Designing a minibinder against a DUF3144 domain-containing protein

The starting design is an 83-residue helical minibinder that lays its first two helices against a DUF3144 domain-containing protein.

Starting design: SEDEEIRMQLNTAIYAFLSKHGGTAEGFPEEVQEAMKEFVAKAVNSEVSLEDVFEALEDFLEALEENGIEPPEELEEILEEYQ

Target: MNFHEMVQRFAAALPGTDSFKQANADCEAIIRDQPFQAGAAFLVAGFCRSYVLIYEDQGLEHDFALRNQRQLLEYMNSLQAALATCDHAIAHQALIEVVTHYARSERIF

Backbone model:
């Protein structure tokens, strides 16, 4: 399992808790197997755990579930673009930008 | 902000392009890899102006064409819309 494969699975999934649980599981495998990607995977796993904790067993409106999926996917795409360069400094900068954006956001997860 | 939306569109488009090419830059010619690195480095850095990001995007698309690689429509469309 690598970060690109996780993003593909998440992008193809239906909005909701199951897709975030699957992404969390994929991130755990990435952390074990892909040292270069582990920081990005750790950050995404944290977002997924938070989402599941907040929204599991709640009837979310479809538009709000889509908003959550879109926001995580945007972070994943930014992180993956940087990881694809195989450049440590670019990967690190992408982590900073995602964390900074998240800290300033509504933190819907 | 509008700038954040444009950067997210760019990141989505580069991700889609990379998906068609195995999810990594490692298989591309060195010239293409360097141009992609410069583009991505600027795109992910919110302190870099969109003008500089689009200049790097133009260079990346040119590097693709010069190396016989089809430029992604999504990136070309974003460049046309915002220039």
């Amino acid at each position: 399992m690598n970060f690109h494969e996780m993003v593909q699975r998440f992008a193809a999934a239906l909005p909701g808790t199951d897709s975030f649980k699957q992404a969390n599981a994929d991130c755990e495998a990435i952390i074990r197997d892909q040292p270069f990607q582990a920081g990005a995977a750790f950050l995404v796993a944290g977002f997924c755990r938070s989402y599941v904790l907040i929204y599991e067993d709640q009837g979310l409106e479809h538009d709000f579930a889509l908003r959550n999926q879109r926001q995580l996917l945007e972070y994943m795409n930014s992180l993956q673009a940087a990881l694809a360069t195989c450049d440590h400094a670019i990967a690190h900068q992408a982590l900073i930008e995602v964390v900074t954006h998240y800290a300033r956001s509504e933190r819907i997860f | 902000s509008e700038d954040e939306e444009i950067r997210m569109q760019l990141n989505t488009a580069i991700y889609a392009f990379l998906s068609k090419h195995g999810g990594t830059a490692e298989g591309f010619p060195e010239e293409v890899q360097e141009a992609m690195k410069e583009f991505v480095a600027k795109a992910v850095n919110s302190e870099v102006s969109l003008e500089d990001v689009f200049e790097a995007l133009e260079d990346f698309l040119e590097a693709l064409e010069e190396n016989g690689i089809e430029p992604p429509e999504e990136l070309e469309e974003i460049l046309e819309e915002y220039q």

Every structure and every change in binding described here is predicted by computer, not measured.

On binder helix 1, M8, N11 and T12 meet target E74, S78 and N77, while Y15 reaches toward target H4 and Q8. The following loop runs past target Q80, A84 and C86. Helix 2 covers a largely nonpolar patch around target A81, T85 and I90, and binder S46 hydrogen-bonds to target E97. All mutations are in the binder, and each round starts from the best design so far, called the reference.

1. Q: L18 rests on target A84, T24 grazes target A84 and C86, E26 lies against target C86, and S46 hydrogen-bonds to target E97. What do L18I, T24G, E26D and S46E do together? A: Computed binding goes down sharply, and the binder cannot be placed reliably. A glutamate beside target E97 may be repelled, but any of the four mutations could be responsible.

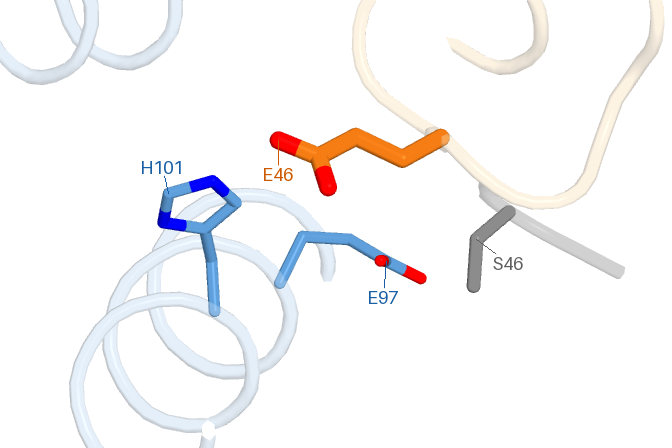
S46E beside target E97 and H101, with the old side chain gray, the new one orange and target residues blue. Throughout, dashed lines are the polar contacts of just the one model drawn; the discussion ignores those that don't recur across predictions.

2. Q: N11 hydrogen-bonds to target S78, and the A25 backbone pairs with that of target A84. What follows from N11T and A25M, combined with T24I and S46R? A: The modelled interaction gets much weaker. No dependable pose emerges, so contacts cannot explain why. Arginine might suit target E97, but the other mutations would mask any benefit.

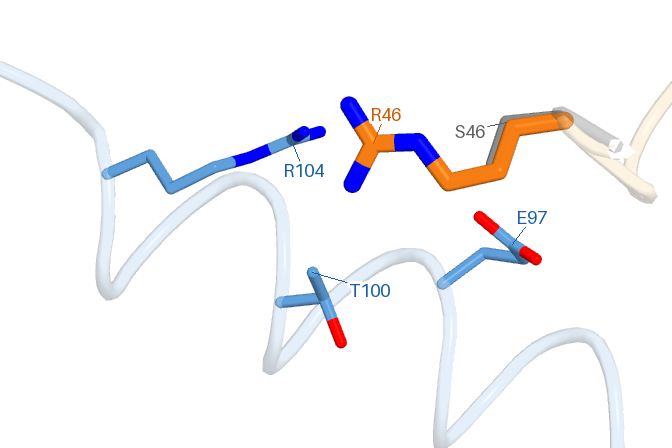
S46R overlaid near target E97, T100 and R104.

3. Q: M36, on helix 2, sits against target A84 and T85. How does M36F fare? A: Computed binding goes up greatly, and this becomes the reference. F36 meets the same residues, and its rigid ring probably covers them better than flexible methionine. Elsewhere, N11 gains contact with target N77 and S19 hydrogen-bonds to target H4, while Y15 loses packing against target N77 and Q80.

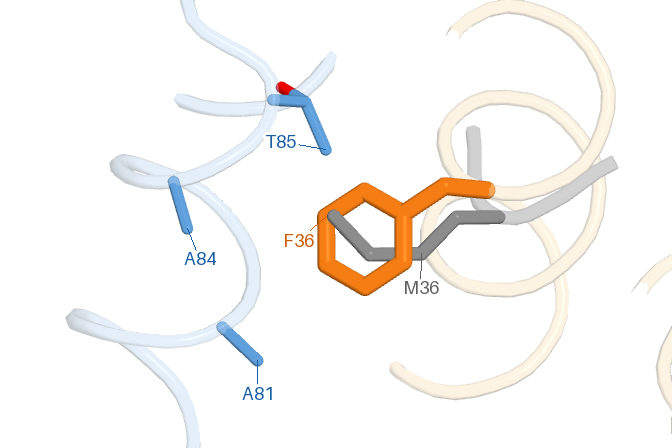
M36F with target A81, A84 and T85.

4. Q: T12 now only brushes target N77, and V44, on helix 2, skims target S78 and E97. What about T12S with V44I? A: The modelled interaction gets stronger, and both mutations are kept. S12 remains marginal, while I44 settles against target Q93 and A94. Isoleucine's extra carbon may supply useful reach, though neither mutation is tested alone.

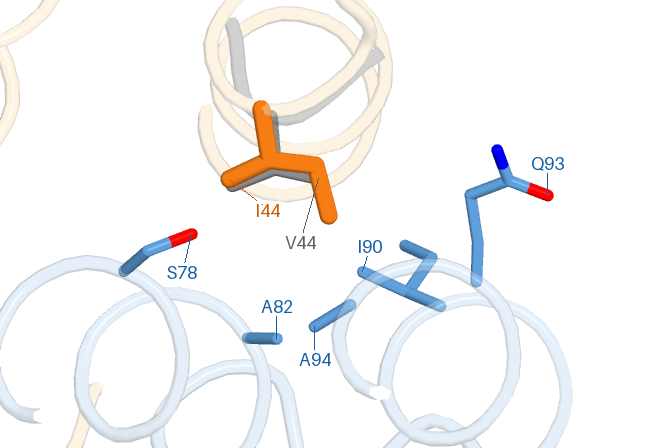
V44I among target S78, A82, I90, Q93 and A94.

5. Q: N11 lies against target N77 and S78. What happens with N11L? A: Computed binding drops steeply. The binder shifts, bringing L11 to target L66 and R70, and helix 1 loses contacts with target Q8, A81 and A84. Asparagine's amide probably suits its polar neighbours and helps align the helix in a way leucine cannot.

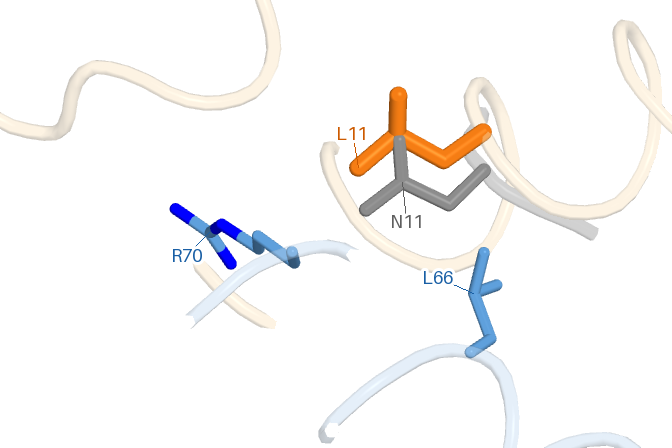
N11L in an overlay with target L66 and R70.

6. Q: Y15 contacts target H4, V7, Q8 and Q80 and hydrogen-bonds to the target backbone, whereas D52, I69 and E81 have no lasting target contact. What comes of Y15A, D52E, I69V and E81K? A: Computed binding goes up, and all four enter the reference. A15 merely grazes target N77, the other three stay uninvolved, and S19 loses its bond to target H4. These contacts do not explain the gain, though removing a bulky ring may let the helix settle.

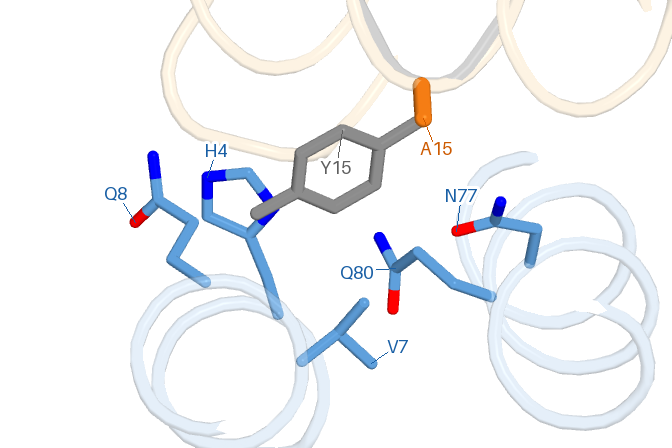
Y15A with target H4, V7, Q8, N77 and Q80.

7. Q: I14, on helix 1, touches target A81, and K37, on helix 2, lies along target T85, D87 and I90. What is the effect of I14V with K37E? A: The modelled interaction weakens greatly. V14 still meets target A81, and E37 still meets target T85 and I90, but it puts a negative charge near target D87. Repulsion is a likely cause, although the smaller valine may contribute.

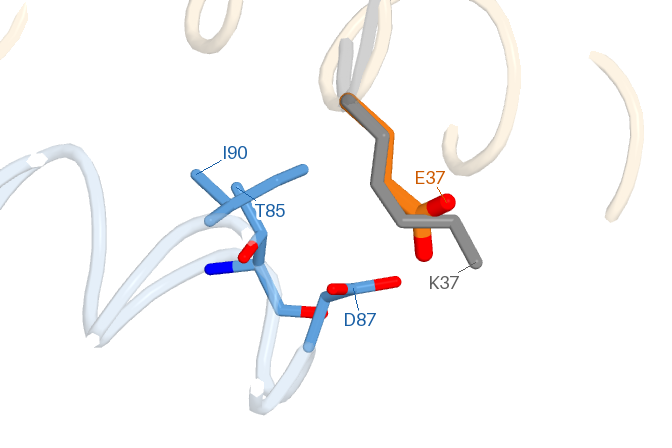
K37E beside target T85, D87 and I90.

8. Q: S19 now hydrogen-bonds to target Q8, F36 covers target A84 and T85, I44 meets target Q93 and A94, and E76 has no regular partner. How do S19L, F36M, I44T and E76K fare? A: Computed binding goes far down. L19 leans on target H4 and Q8, M36 and T44 hardly reach the target, and I14 leaves target A81. Thinner nonpolar packing is a plausible reason, as is the lost serine bond.

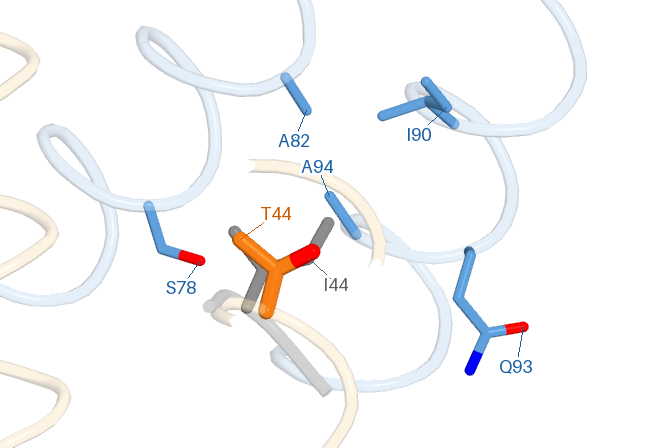
I44T among target S78, A82, I90, Q93 and A94.

9. Q: N45, in the loop after helix 2, lightly touches target Q93 and E97. What does N45H do? A: Computed binding is essentially unchanged, so the reference stays. H45 hydrogen-bonds to both residues, but the G23 and A25 backbones lose their bonds to target Q80 and A84. The gains and losses may cancel.

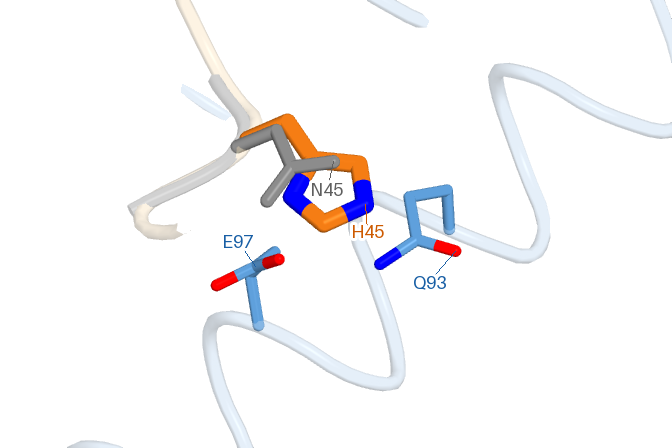
N45H with target Q93 and E97.

10. Q: M8, on helix 1, rests against target E74. What about M8R? A: The modelled interaction holds about level, and M8 stays. R8 keeps the packing and adds a salt bridge to target E74. The attraction may only just repay the cost of drawing both charges away from water.

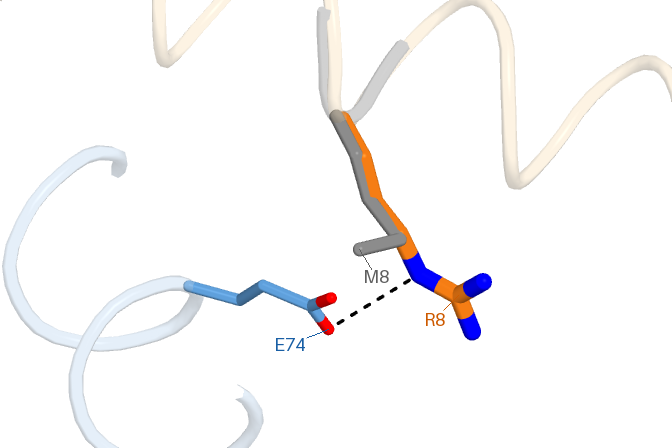
M8R beside target E74.

11. Q: With I14 against target A81 and S19 bonded to target Q8, what follows from I14A and S19R? A: Computed binding falls a long way. A14 scarcely reaches target A81. R19 spreads over target H4, Q8 and Q80, and both it and the A15 backbone bond to that Q80, which G23 releases. The new contacts apparently cannot replace the isoleucine packing and the earlier bonds.

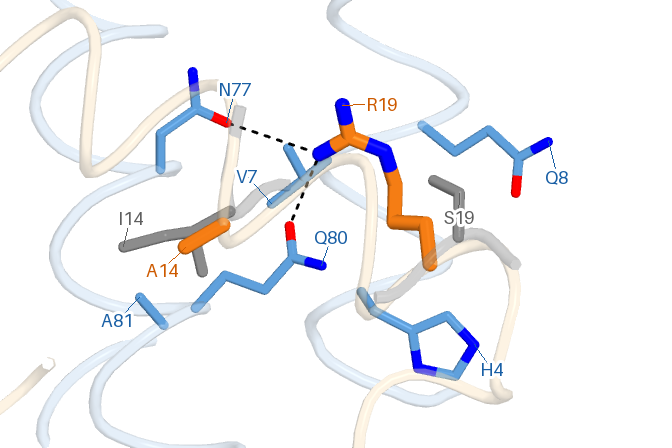
S19R and I14A with target H4, Q8, Q80 and A81.

12. Q: L18, T24 and E26 sit around target A84 and C86, and S46 bonds to target E97. What do L18F, T24Y, E26D and S46Y bring? A: A much weaker modelled interaction, with no trustworthy placement of the binder. Three new aromatic rings may crowd the interface, but there are no contacts to confirm this.

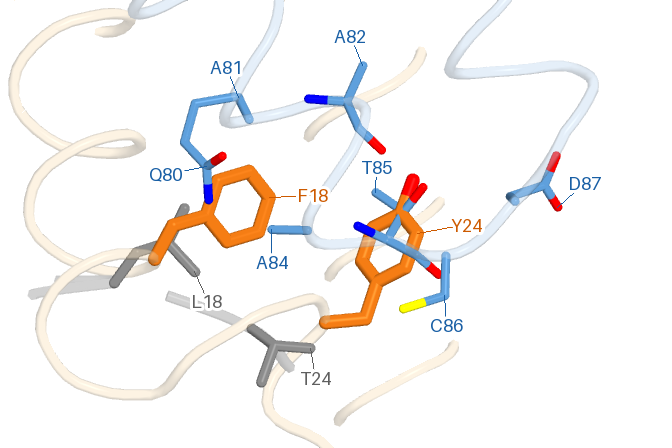
L18F and T24Y overlaid near target Q80, A84, T85 and C86.

13. Q: L18 touches target A84, next to the bond between S19 and target Q8. How do L18M and S19N compare? A: Computed binding stays about the same, and neither is kept. M18 still covers target A84, and N19 rests against target Q8. Keeping one position nonpolar and the other compact and polar probably preserves the fit.

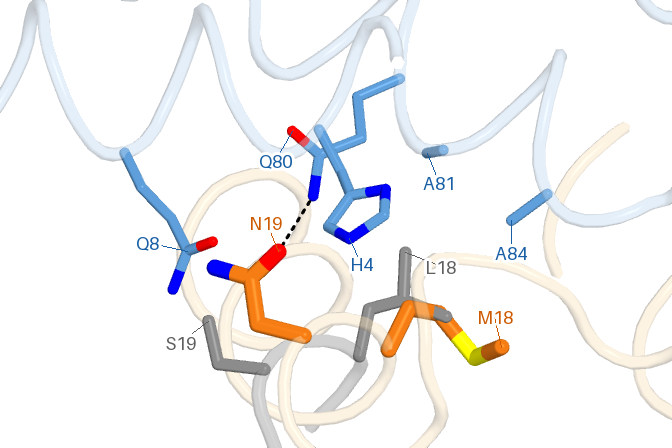
L18M and S19N with target H4, Q8 and A84.

14. Q: I44 meets target Q93 and A94, while E52, on helix 3, makes no consistent contact. What happens when I44V and E52D restore the starting residues? A: The modelled interaction hardly changes, and the reference stands. V44 makes only glancing contacts, and A25 loses its backbone bond to target A84. Isoleucine's reach therefore seems less important here than round 4 suggests.

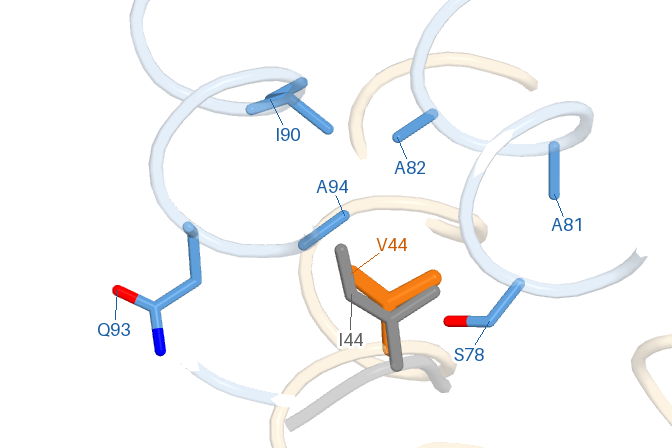
I44V among target S78, A81, Q93 and A94.

15. Q: S19, on helix 1, hydrogen-bonds to target Q8. What does S19L do alone? A: Computed binding goes down heavily. The binder adopts a different pose, with L19 just brushing target H92 and I96. Leucine's side chain cannot hydrogen-bond, so the original site probably prefers something small and polar. This mutation could also account for much of round 8.

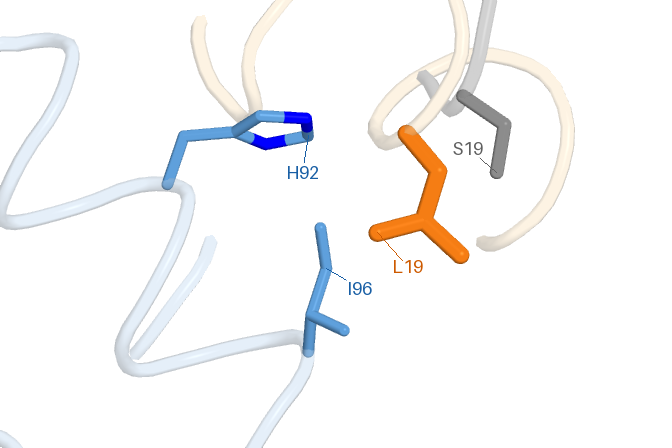
S19L in an overlay with target H92 and I96.

16. Q: F36 covers target A84 and T85. What is the result of F36D? A: The modelled interaction becomes far weaker. D36 finds no stable partner, the binder shifts, I14 leaves target A81, and S46 loses its backbone bond to target E97. A short, charged side chain presumably favors water over this largely nonpolar patch.

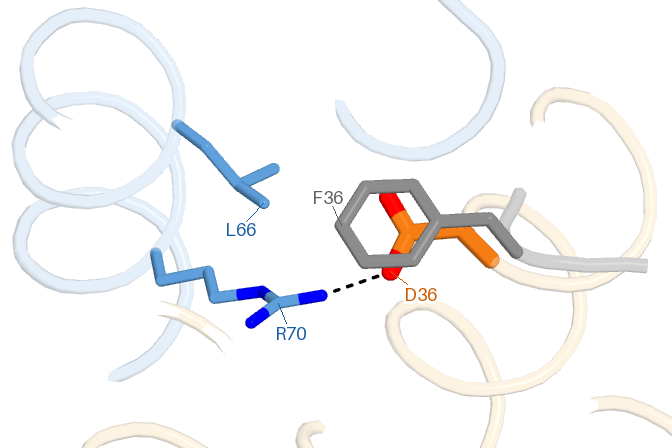
F36D in an overlay with target L66 and R70.

17. Q: S19 bonds to target Q8, and F36 lies on target A84 and T85. What if S19L is paired with F36M? A: Computed binding is again far lower. The binder docks differently, with L19 against target L95 and its backbone bonded to target H92, while M36 has no persistent contact. The pair probably removes two supports of the reference pose.

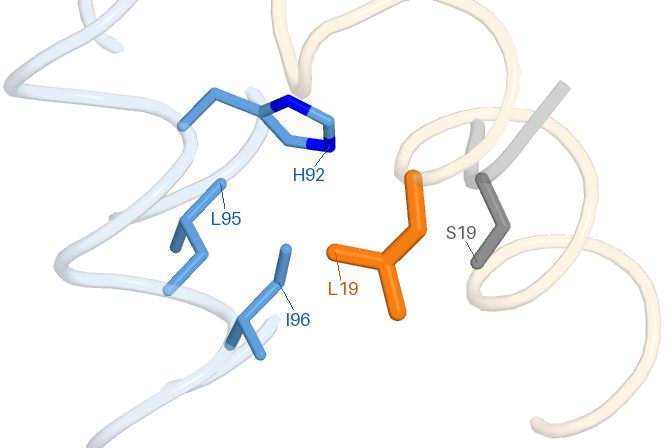
S19L in an overlay with target H92, L95 and I96.

18. Q: E4 grazes target H101, while A41, on helix 2, sits against target I90 and bonds through its backbone to target Q93. How do E4R and A41I fare? A: The modelled interaction weakens severely, leaving no reliable pose. Isoleucine may be too large for alanine's place, though the charge reversal at position 4 cannot be excluded.

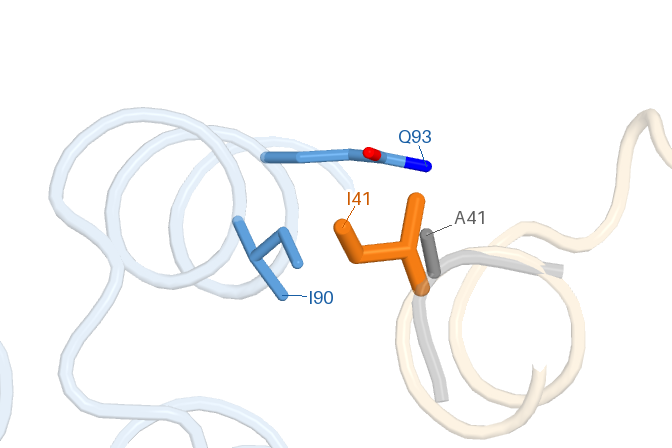
A41I overlaid near target I90 and Q93.

19. Q: In the loop after helix 1, G22 skims target H4 and E26 lies against target C86. What do G22S and E26I do? A: Computed binding goes down sharply. The binder's placement is uncertain, so contacts offer no explanation. The loop may need glycine's flexibility, or may accommodate a branched isoleucine poorly.

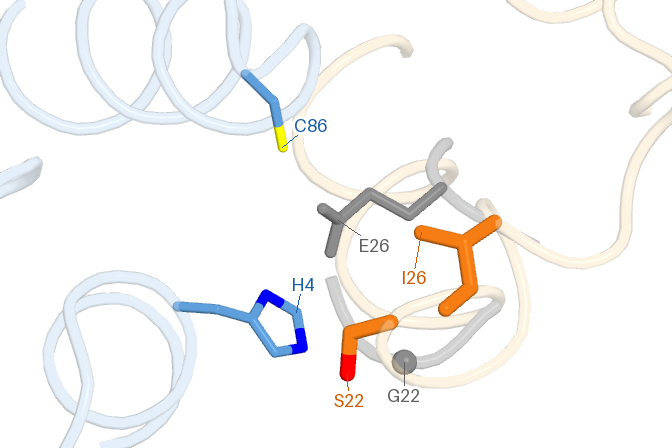
E26I and G22S overlaid near target H4 and C86.

The best design overall is the reference from round 6, whose computed binding is far stronger than that of the start. It carries T12S, Y15A, M36F, V44I, D52E, I69V and E81K.

Final design: SEDEEIRMQLNSAIAAFLSKHGGTAEGFPEEVQEAFKEFVAKAINSEVSLEEVFEALEDFLEALEENGVEPPEELEEILEKYQ

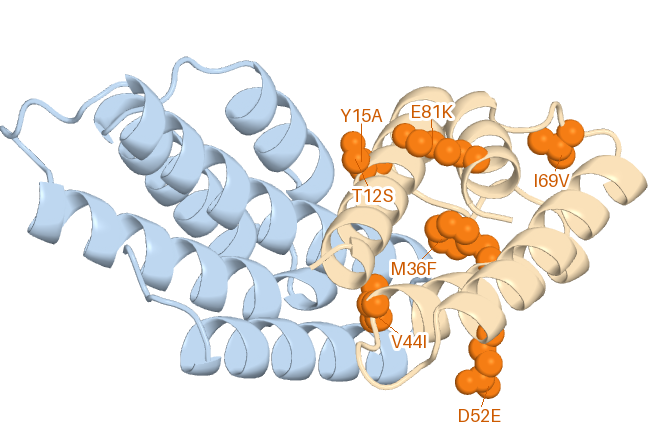
The final complex, with the target pale blue, the binder pale orange and side chains that differ from the start as orange spheres.

The predictions favor a binder that covers target A81, A84, T85 and I90 with nonpolar side chains. The clearest preference is at binder position 36, where phenylalanine far outperforms methionine and aspartate. I14, L18, V40 and A41 complete this surface. Methionine appears acceptable at 18, and either isoleucine or valine at 44, while position 15 needs no large ring.

Around that centre, the predictions favor polar partners: N11 by target E74, N77 and S78, serine or asparagine at 19 by target Q8, K37 near target D87, and S46 bonded to target E97. Extra polar bonds from positions 8 and 45 bring no clear computed gain.

The predictions argue most directly against leucine at 11 or 19 and aspartate at 36. Less certainly, because these mutations come in groups, they disfavor a negative charge facing target D87 or E97, a smaller residue at 14, a bulkier one at 41, and remodelling of the binder loop from G22 to E26.